# Tuning a minibinder against RsfS

The target is ribosomal silencing factor RsfS from Clostridiaceae.

Target sequence: MINNTMETVKIIIKAIDEKKGLDIRILDINNVSNIADFFIIAHGKSTRQVKAIADEIEKSLKEKAVLLGHKEGYRDGKWILLDYIDVVVHVFTEDERAFYGVERVWKDAKDICLDNF

Starting binder: QNREDRKLIAVYDKDGRIMAFVKSPRKKGAKPIAFVNLGPGEMVRIEITKEEFEKIRELAENPKNYEKAIKYLKKLVKEKQ

Structure prediction before any mutation:
């Protein structure tokens, strides 16, 4: 297992970019919740792309011996949750992301600048 | 006893949409969090007890109980907000 959560985040961001995922947001929730350190949120243009993004994340992290704790929503591909224990990844279609507004749940969390990736 | 307390559990409606998810904390003694869809743009988060988390986990084992789980979670939102 890699020795810090930020390396896991970097691998996830790279995987999302590789599959052309859009509007990547990284929320540092460590100070406001004990369930994880980060939520990562992105979207794709179609359910097929959303599934492809999730698959690339899993592949990339498995290569680094980072094991998925749990996966939800994959069959439908409109909102896929990947729980990596300290990092929870949300990959939506664009419409489903707008519908839920998941970012708003964490308005008290810190956004991390993507420029550092 | 060491259970699967670190599990993320999703609860779906009949159309396959996620209506809620709950996640246990990483630390023993900390409270799980539930994220509940109350409608368009109205997702909320609440702290729940371990007992409440286990009730959701048990209900979610059978998709026929998703409606019961959603009702229970919405009740918890009202009680905790």
């Amino acid at each position: 297992m890699i020795n810090n959560t930020m390396e896991t985040v970097k691998i996830i961001i790279k995987a999302i970019d590789e599959k052309k995922g859009l509007d990547i947001r990284i929320l540092d929730i460590n100070n406001v919740s004990n369930i994880a350190d980060f939520f990562i949120i992105a979207h794709g243009k179609s359910t097929r792309q959303v599934k492809a993004i999730a698959d690339e994340i899993e592949k990339s992290l498995k290569e680094k011996a980072v094991l998925l704790g749990h996966k939800e929503g994959y069959r439908d591909g409109k909102w896929i949750l990947l729980d990596y224990i300290d990092v929870v990844v949300h990959v939506f279609t664009e419409d489903e992301r707008a519908f839920y507004g998941v970012e708003r749940v964490w308005k008290d969390a810190k956004d991390i600048c993507l420029d550092n990736f | 006893q060491n259970r699967e307390d670190r599990k993320l559990i999703a609860v779906y409606d009949k159309d396959g949409r996620i209506m809620a998810f709950v996640k246990s904390p990483r630390k023993k003694g900390a409270k799980p969090i539930a994220f509940v869809n109350l409608g368009p743009g109205e997702m909320v988060r609440i702290e729940i007890t371990k007992e409440e988390f286990e009730k959701i986990r048990e209900l979610a084992e059978n998709p026929k109980n998703y409606e019961k789980a959603i009702k229970y979670l919405k009740k918890l939102v009202k009680e905790k907000q």

All structures and outcomes here come from a computer model, not from measurement.

## The strands and their neighbouring loops

Q: What does R6Y/F21Y do, placing tyrosines in a binder loop and in strand 2?

A: It is predicted to be neutral. Binder Tyr21 keeps the phenylalanine's packing against target Trp79, Leu81 and His90 and adds a hydrogen bond to His90. Binder Tyr6 rests on target Ile85, where arginine only grazed Asp83. These added contacts bring no net gain, so the starting binder remains the parent sequence, the best design so far.

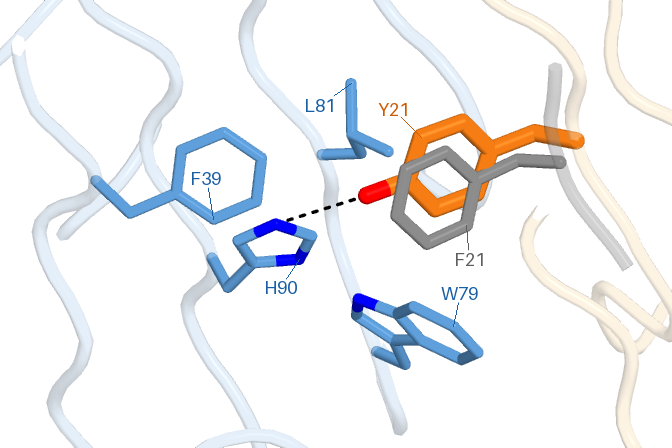
F21Y beside target Trp79, Leu81 and His90, with the old side chain gray, the new one orange and target residues blue. The close-ups each come from a single predicted structure, whose polar contacts are dashed; some don't hold up in repeat predictions, and the text doesn't count them.

Q: How does M43L, in strand 4, fare?

A: It scores about level with the parent sequence and is not kept. Like methionine, binder Leu43 touches target Trp79 and Val105, but it exchanges Tyr100 for Val102. Either hydrophobic side chain seems to serve in this background.

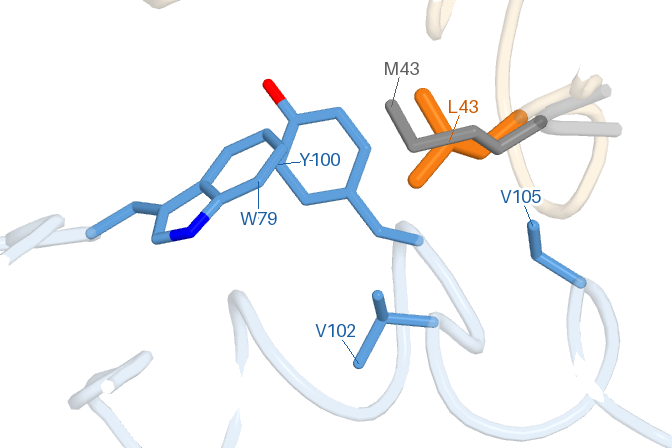
M43L with target Trp79, Tyr100, Val102 and Val105.

Q: What follows from K23Y/I33S, in strands 2 and 3?

A: The pair is predicted to be tolerated, without displacing the parent sequence. Binder position 23 loses its salt bridge to target Asp83, its packing on Val88 and its hydrogen bonds to the target backbone. Both new residues still touch target Ile35. A new salt bridge from binder Arg3 to target Asp86 may partly compensate.

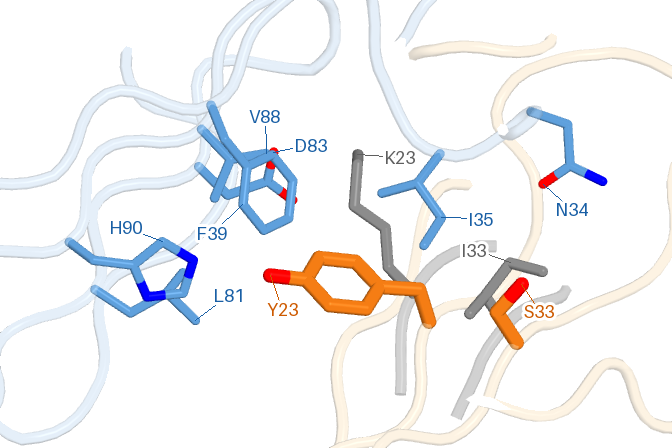
K23Y/I33S near target Ile35, Asp83 and Val88.

Q: What if G41A adds a methyl group to a binder loop?

A: Predicted affinity is about the same, and glycine stays. Both residues hydrogen-bond to target Phe99 and Arg104 through their own backbone, which probably explains why a small side chain matters little.

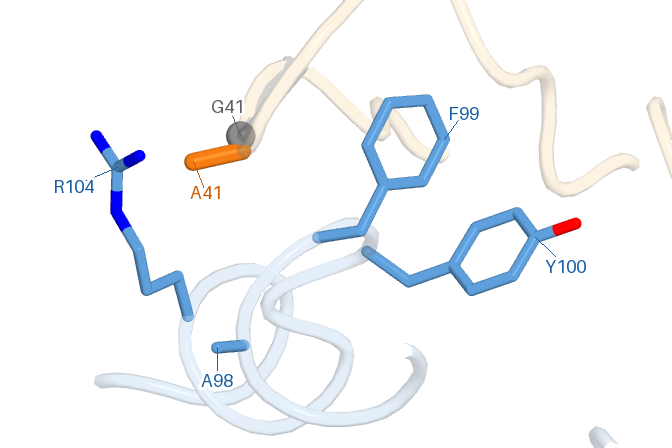
G41A beside target Phe99 and Arg104.

Q: And Y12R/F35H, which replaces two aromatic residues in strands 1 and 3?

A: This step scores above the parent sequence and is carried forward. Binder Arg12 forms a salt bridge with target Glu72, replacing tyrosine's hydrogen bonds to Glu72 and the Gly73 backbone. Binder Phe35 lay against target Ile35, Phe39, Val105 and Trp106; the smaller, polar histidine concentrates on Trp106, both packing and hydrogen-bonding. Binder Ile33 now reaches that tryptophan too. Charge pairing and a better fit at the ring are both plausible reasons, but this step cannot separate them.

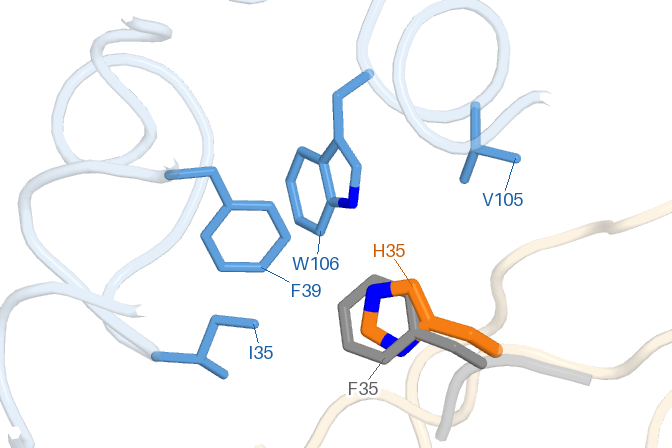
F35H with target Ile35, Phe39, Val105 and Trp106.

## Around target Trp106 and the flanking loops

Q: What is the effect of R45Q in strand 4?

A: It is predicted to be strongly deleterious and is discarded. Binder Arg45 lies along target Val105 and Trp106, hydrogen-bonds to the Val105 backbone and pairs with Asp108. The shorter, uncharged glutamine only brushes this patch, suggesting that reach and positive charge matter here.

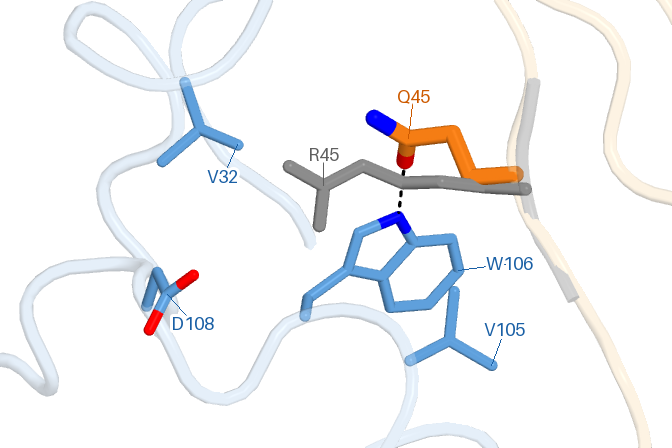
R45Q beside target Val105, Trp106 and Asp108.

Q: How does the loop mutation R26F compare?

A: It is predicted to be neutral, so arginine stays. Binder Arg26 touches only target Ile85 in this parent's model, whereas phenylalanine also covers Asn34, Ile35, Ala36 and Asp86. The contacts do not explain why the wider footprint earns nothing.

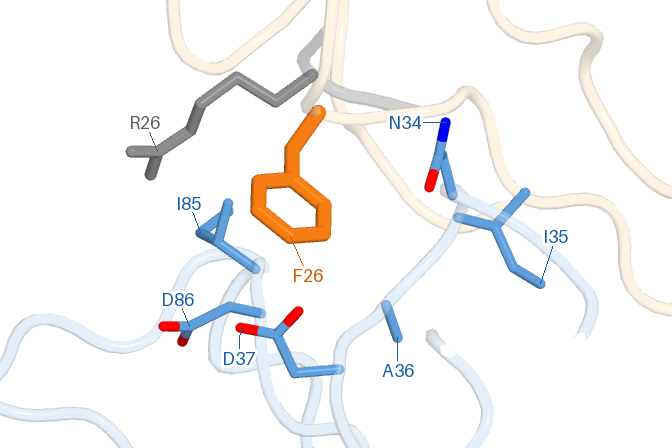
R26F with target Asn34, Ile35, Ala36, Ile85 and Asp86.

Q: What happens when G39W puts a large ring on strand 3?

A: The score hardly moves, and the parent sequence stands. Binder Gly39 skims target Phe99, while tryptophan finds no lasting partner. Its bulk apparently lies outside the interface.

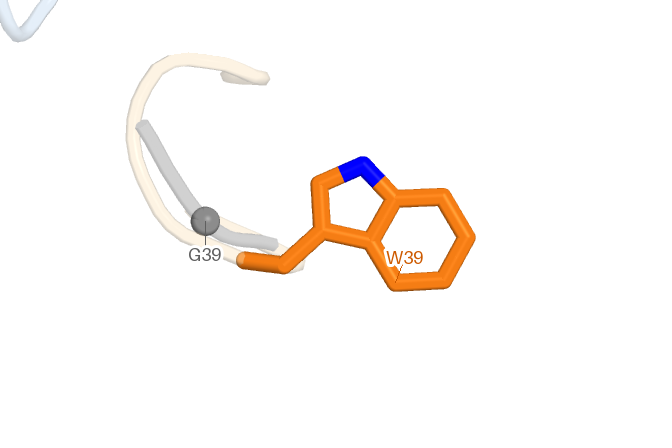
G39W, with no target residue close enough to be drawn.

Q: What comes of H35Y/M43L, in strands 3 and 4?

A: Predicted affinity is far lower, and the pair is dropped. Binder Tyr35 still hydrogen-bonds to target Trp106 and also touches Val105. Binder Leu43 gains target Val102 but loses Trp79, Tyr100 and a backbone hydrogen bond to Arg104. Nearby, binder Ile33 leaves target Trp106, and binder Arg45 loses its hydrogen bond to target Val105. The earlier neutrality of M43L casts suspicion on tyrosine, but that was in a different parent sequence.

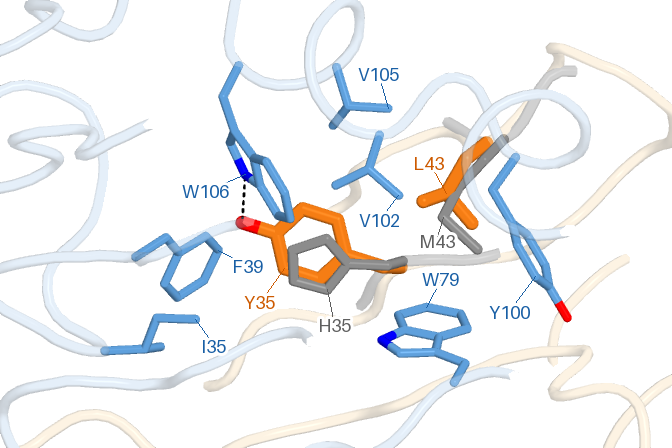
H35Y/M43L among target Trp79, Tyr100, Val102, Val105 and Trp106.

Q: How does an aromatic residue fare in strand 4, with R45Y?

A: It scores far below the parent sequence, so arginine is retained. Binder Tyr45 preserves packing against target Val105 and Trp106, but neither the Asp108 salt bridge nor the hydrogen bond to the Val105 backbone. As with glutamine, binder Ile33 also loses target Trp106. Together, the two steps suggest that packing alone cannot replace arginine's polar contacts.

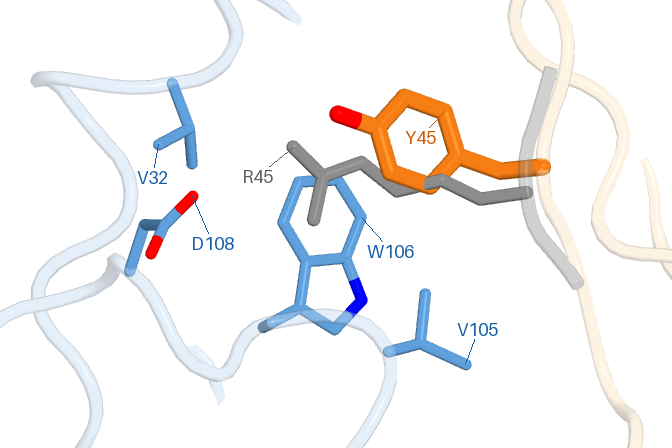
R45Y beside target Val105, Trp106 and Asp108.

Q: What about M43K, on the same strand?

A: This mutation is predicted to be severely damaging and is rejected. Binder Lys43 hydrogen-bonds to the backbone of target Phe99 but gives up methionine's packing on Trp79, Tyr100 and Val105. Binder Pro40 and Gly41 also lose their contacts with target Phe99. Since leucine alone was tolerated, the likely problem is a charge on a hydrophobic patch.

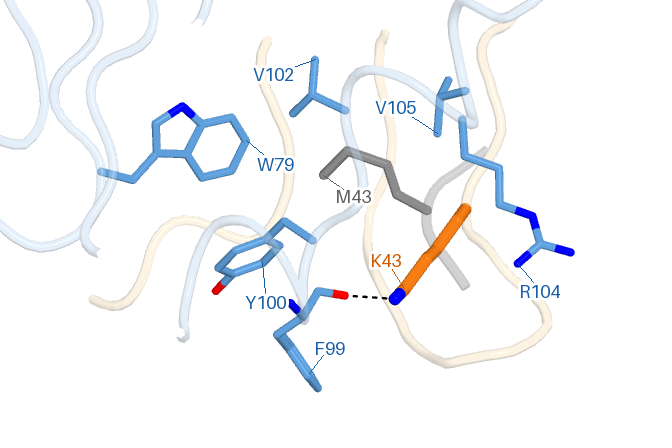
M43K with target Trp79, Phe99, Tyr100 and Val105.

## The N-terminal loop, strand 1 and strand 3

Q: What does D5N do by removing a negative charge from a binder loop?

A: It is predicted to be neutral and is not adopted. Neither residue holds a persistent contact with the target, so this charge probably contributes little.

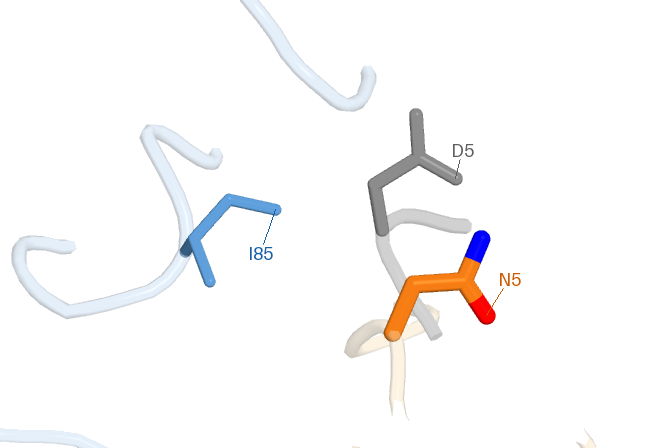
D5N near target Ile85.

Q: What if R12K exchanges one basic residue for another in strand 1?

A: The exchange is predicted to be tolerated, with arginine remaining in the parent sequence. Binder Lys12 keeps the salt bridge to target Glu72 and packs against it. Either long, positive side chain appears to suit this carboxylate.

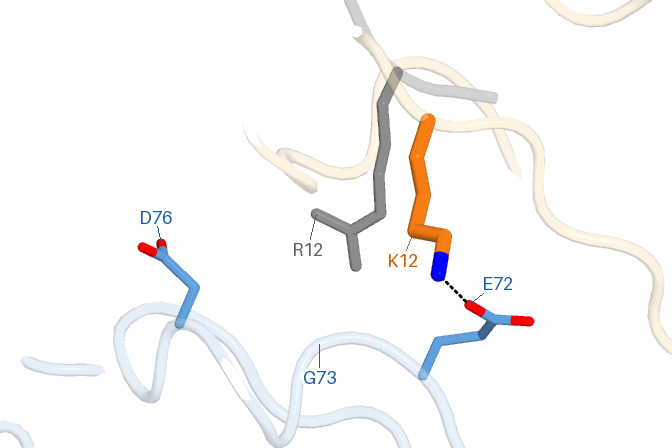
R12K with target Glu72, Gly73 and Asp76.

Q: Where does N37L, in strand 3, leave the design?

A: It is superior by the score and becomes the parent sequence. Binder Asn37 made only glancing contact with target Phe99 and Tyr100; leucine packs against both, although binder Arg17 loses its contact with the tyrosine. A nonpolar side chain of similar size probably suits these rings better than an amide, which is costly to remove from water.

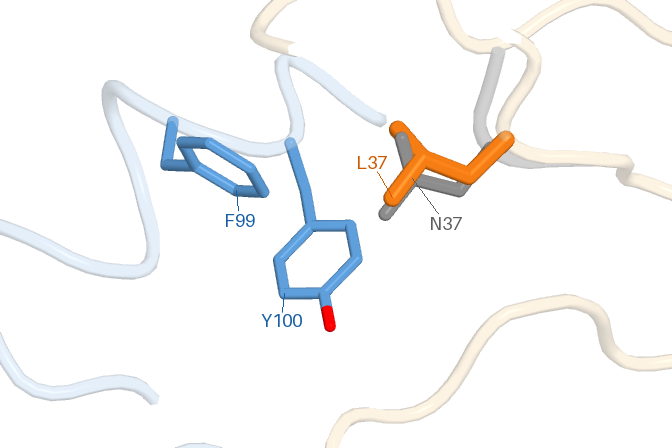
N37L beside target Phe99 and Tyr100.

## The target's sheet and the region near Ile35

Q: What results from L8V/K27Y, in strand 1 and a loop?

A: Predicted affinity is essentially unchanged, and neither mutation is kept. Binder Val8 retains leucine's packing on target Leu81 and Asp83 and adds His70. Binder position 27 trades a hydrogen bond to target Asn30 for packing on Asn34.

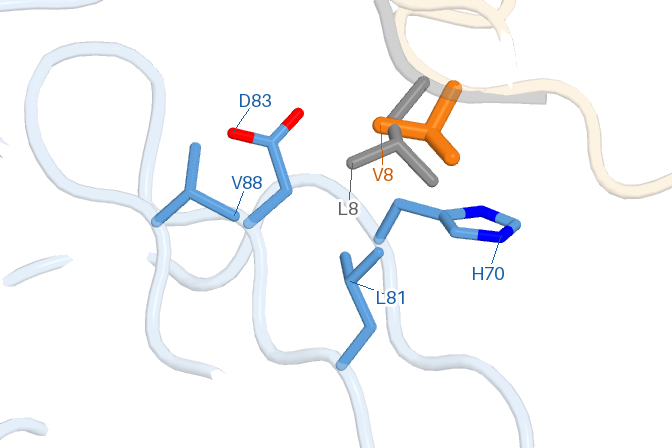
L8V with target His70, Leu81 and Asp83.

Q: And K31L, which makes a loop residue hydrophobic?

A: It scores about the same as the parent sequence, which stays. Lysine and leucine both sit at the fringe of target Ile35, presumably too loosely for their chemistry to count.

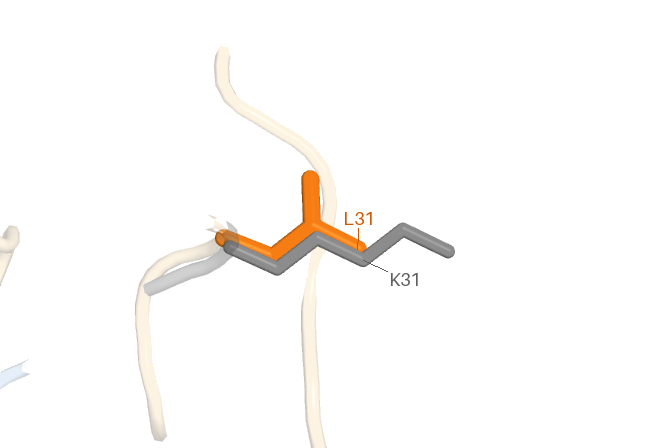
K31L, with no target residue near enough to be shown.

Q: What does H35Y do on its own in strand 3?

A: It is predicted to be strongly deleterious, so histidine stays. Binder Tyr35 spreads over target Ile35, Val105 and Trp106 without histidine's hydrogen bond. That loss is unlikely to be the whole explanation, since H35Y/M43L kept the bond and also fell sharply. In both steps, binder Ile33 loses target Trp106, binder Pro25 loses target Ile35, and binder Arg45 loses its hydrogen bond to target Val105. The larger ring may therefore unsettle the surrounding contacts.

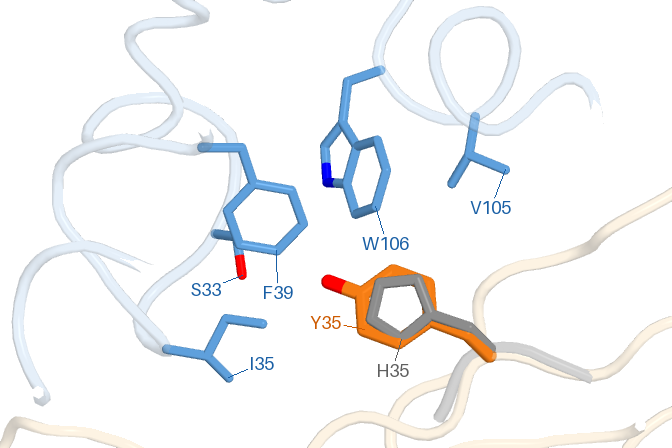
H35Y among target Ile35, Val105 and Trp106.

Q: How does L8W/P40E, in strand 1 and a loop, turn out?

A: It is inferior by the score and is set aside. Binder Trp8 extends leucine's packing to target Ile35, Phe39 and Val88, with hydrogen bonds to His70 and Asp83. Binder Glu40, however, scarcely reaches target Phe99, where proline packed, and binder Arg17 loses its salt bridge to target Glu96. Crowding by tryptophan or the loss of proline could be responsible; neither is isolated.

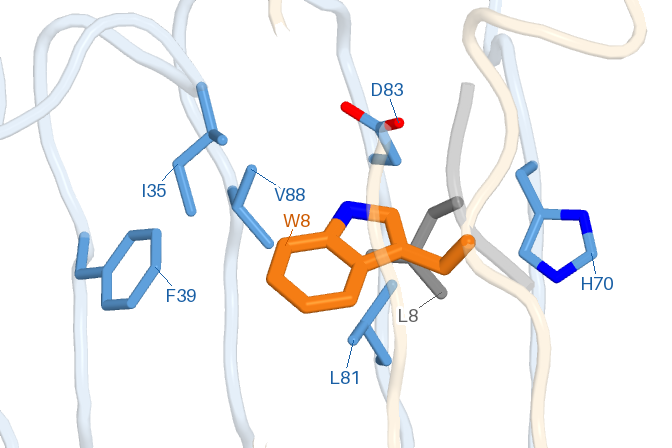
L8W with target Ile35, Phe39, His70, Leu81, Asp83 and Val88.

## The whole interface

The best design carries Y12R/F35H/N37L, and its predicted affinity is far higher than the starting binder's, with a confidently modelled interface.

Final binder: QNREDRKLIAVRDKDGRIMAFVKSPRKKGAKPIAHVLLGPGEMVRIEITKEEFEKIRELAENPKNYEKAIKYLKKLVKEKQ

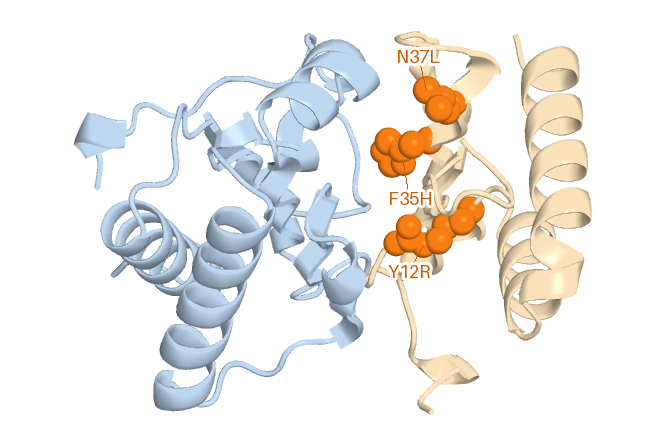
The final complex, with the target pale blue, the binder pale orange and the Y12R/F35H/N37L side chains as orange spheres.

The predictions favor hydrophobic packing flanked by matched charges. Binder Leu37 covers target Phe99 and Tyr100, while binder Met43 meets target Trp79, Tyr100 and Val105. Around target Trp106, the preferred binder residues are a compact histidine at 35 and an arginine at 45 that also reaches target Asp108. Arginine or lysine at binder position 12 pairs with target Glu72, though the benefit of that charge is not separated from F35H. Against target Leu81, the model accepts phenylalanine or tyrosine at binder position 21 and leucine or valine at 8.

The predictions disfavor tyrosine at binder position 35, lysine at 43, glutamine or tyrosine at 45, and the combination L8W/P40E. Extra hydrophobic surface at 26, 31 or 39 brings no predicted gain.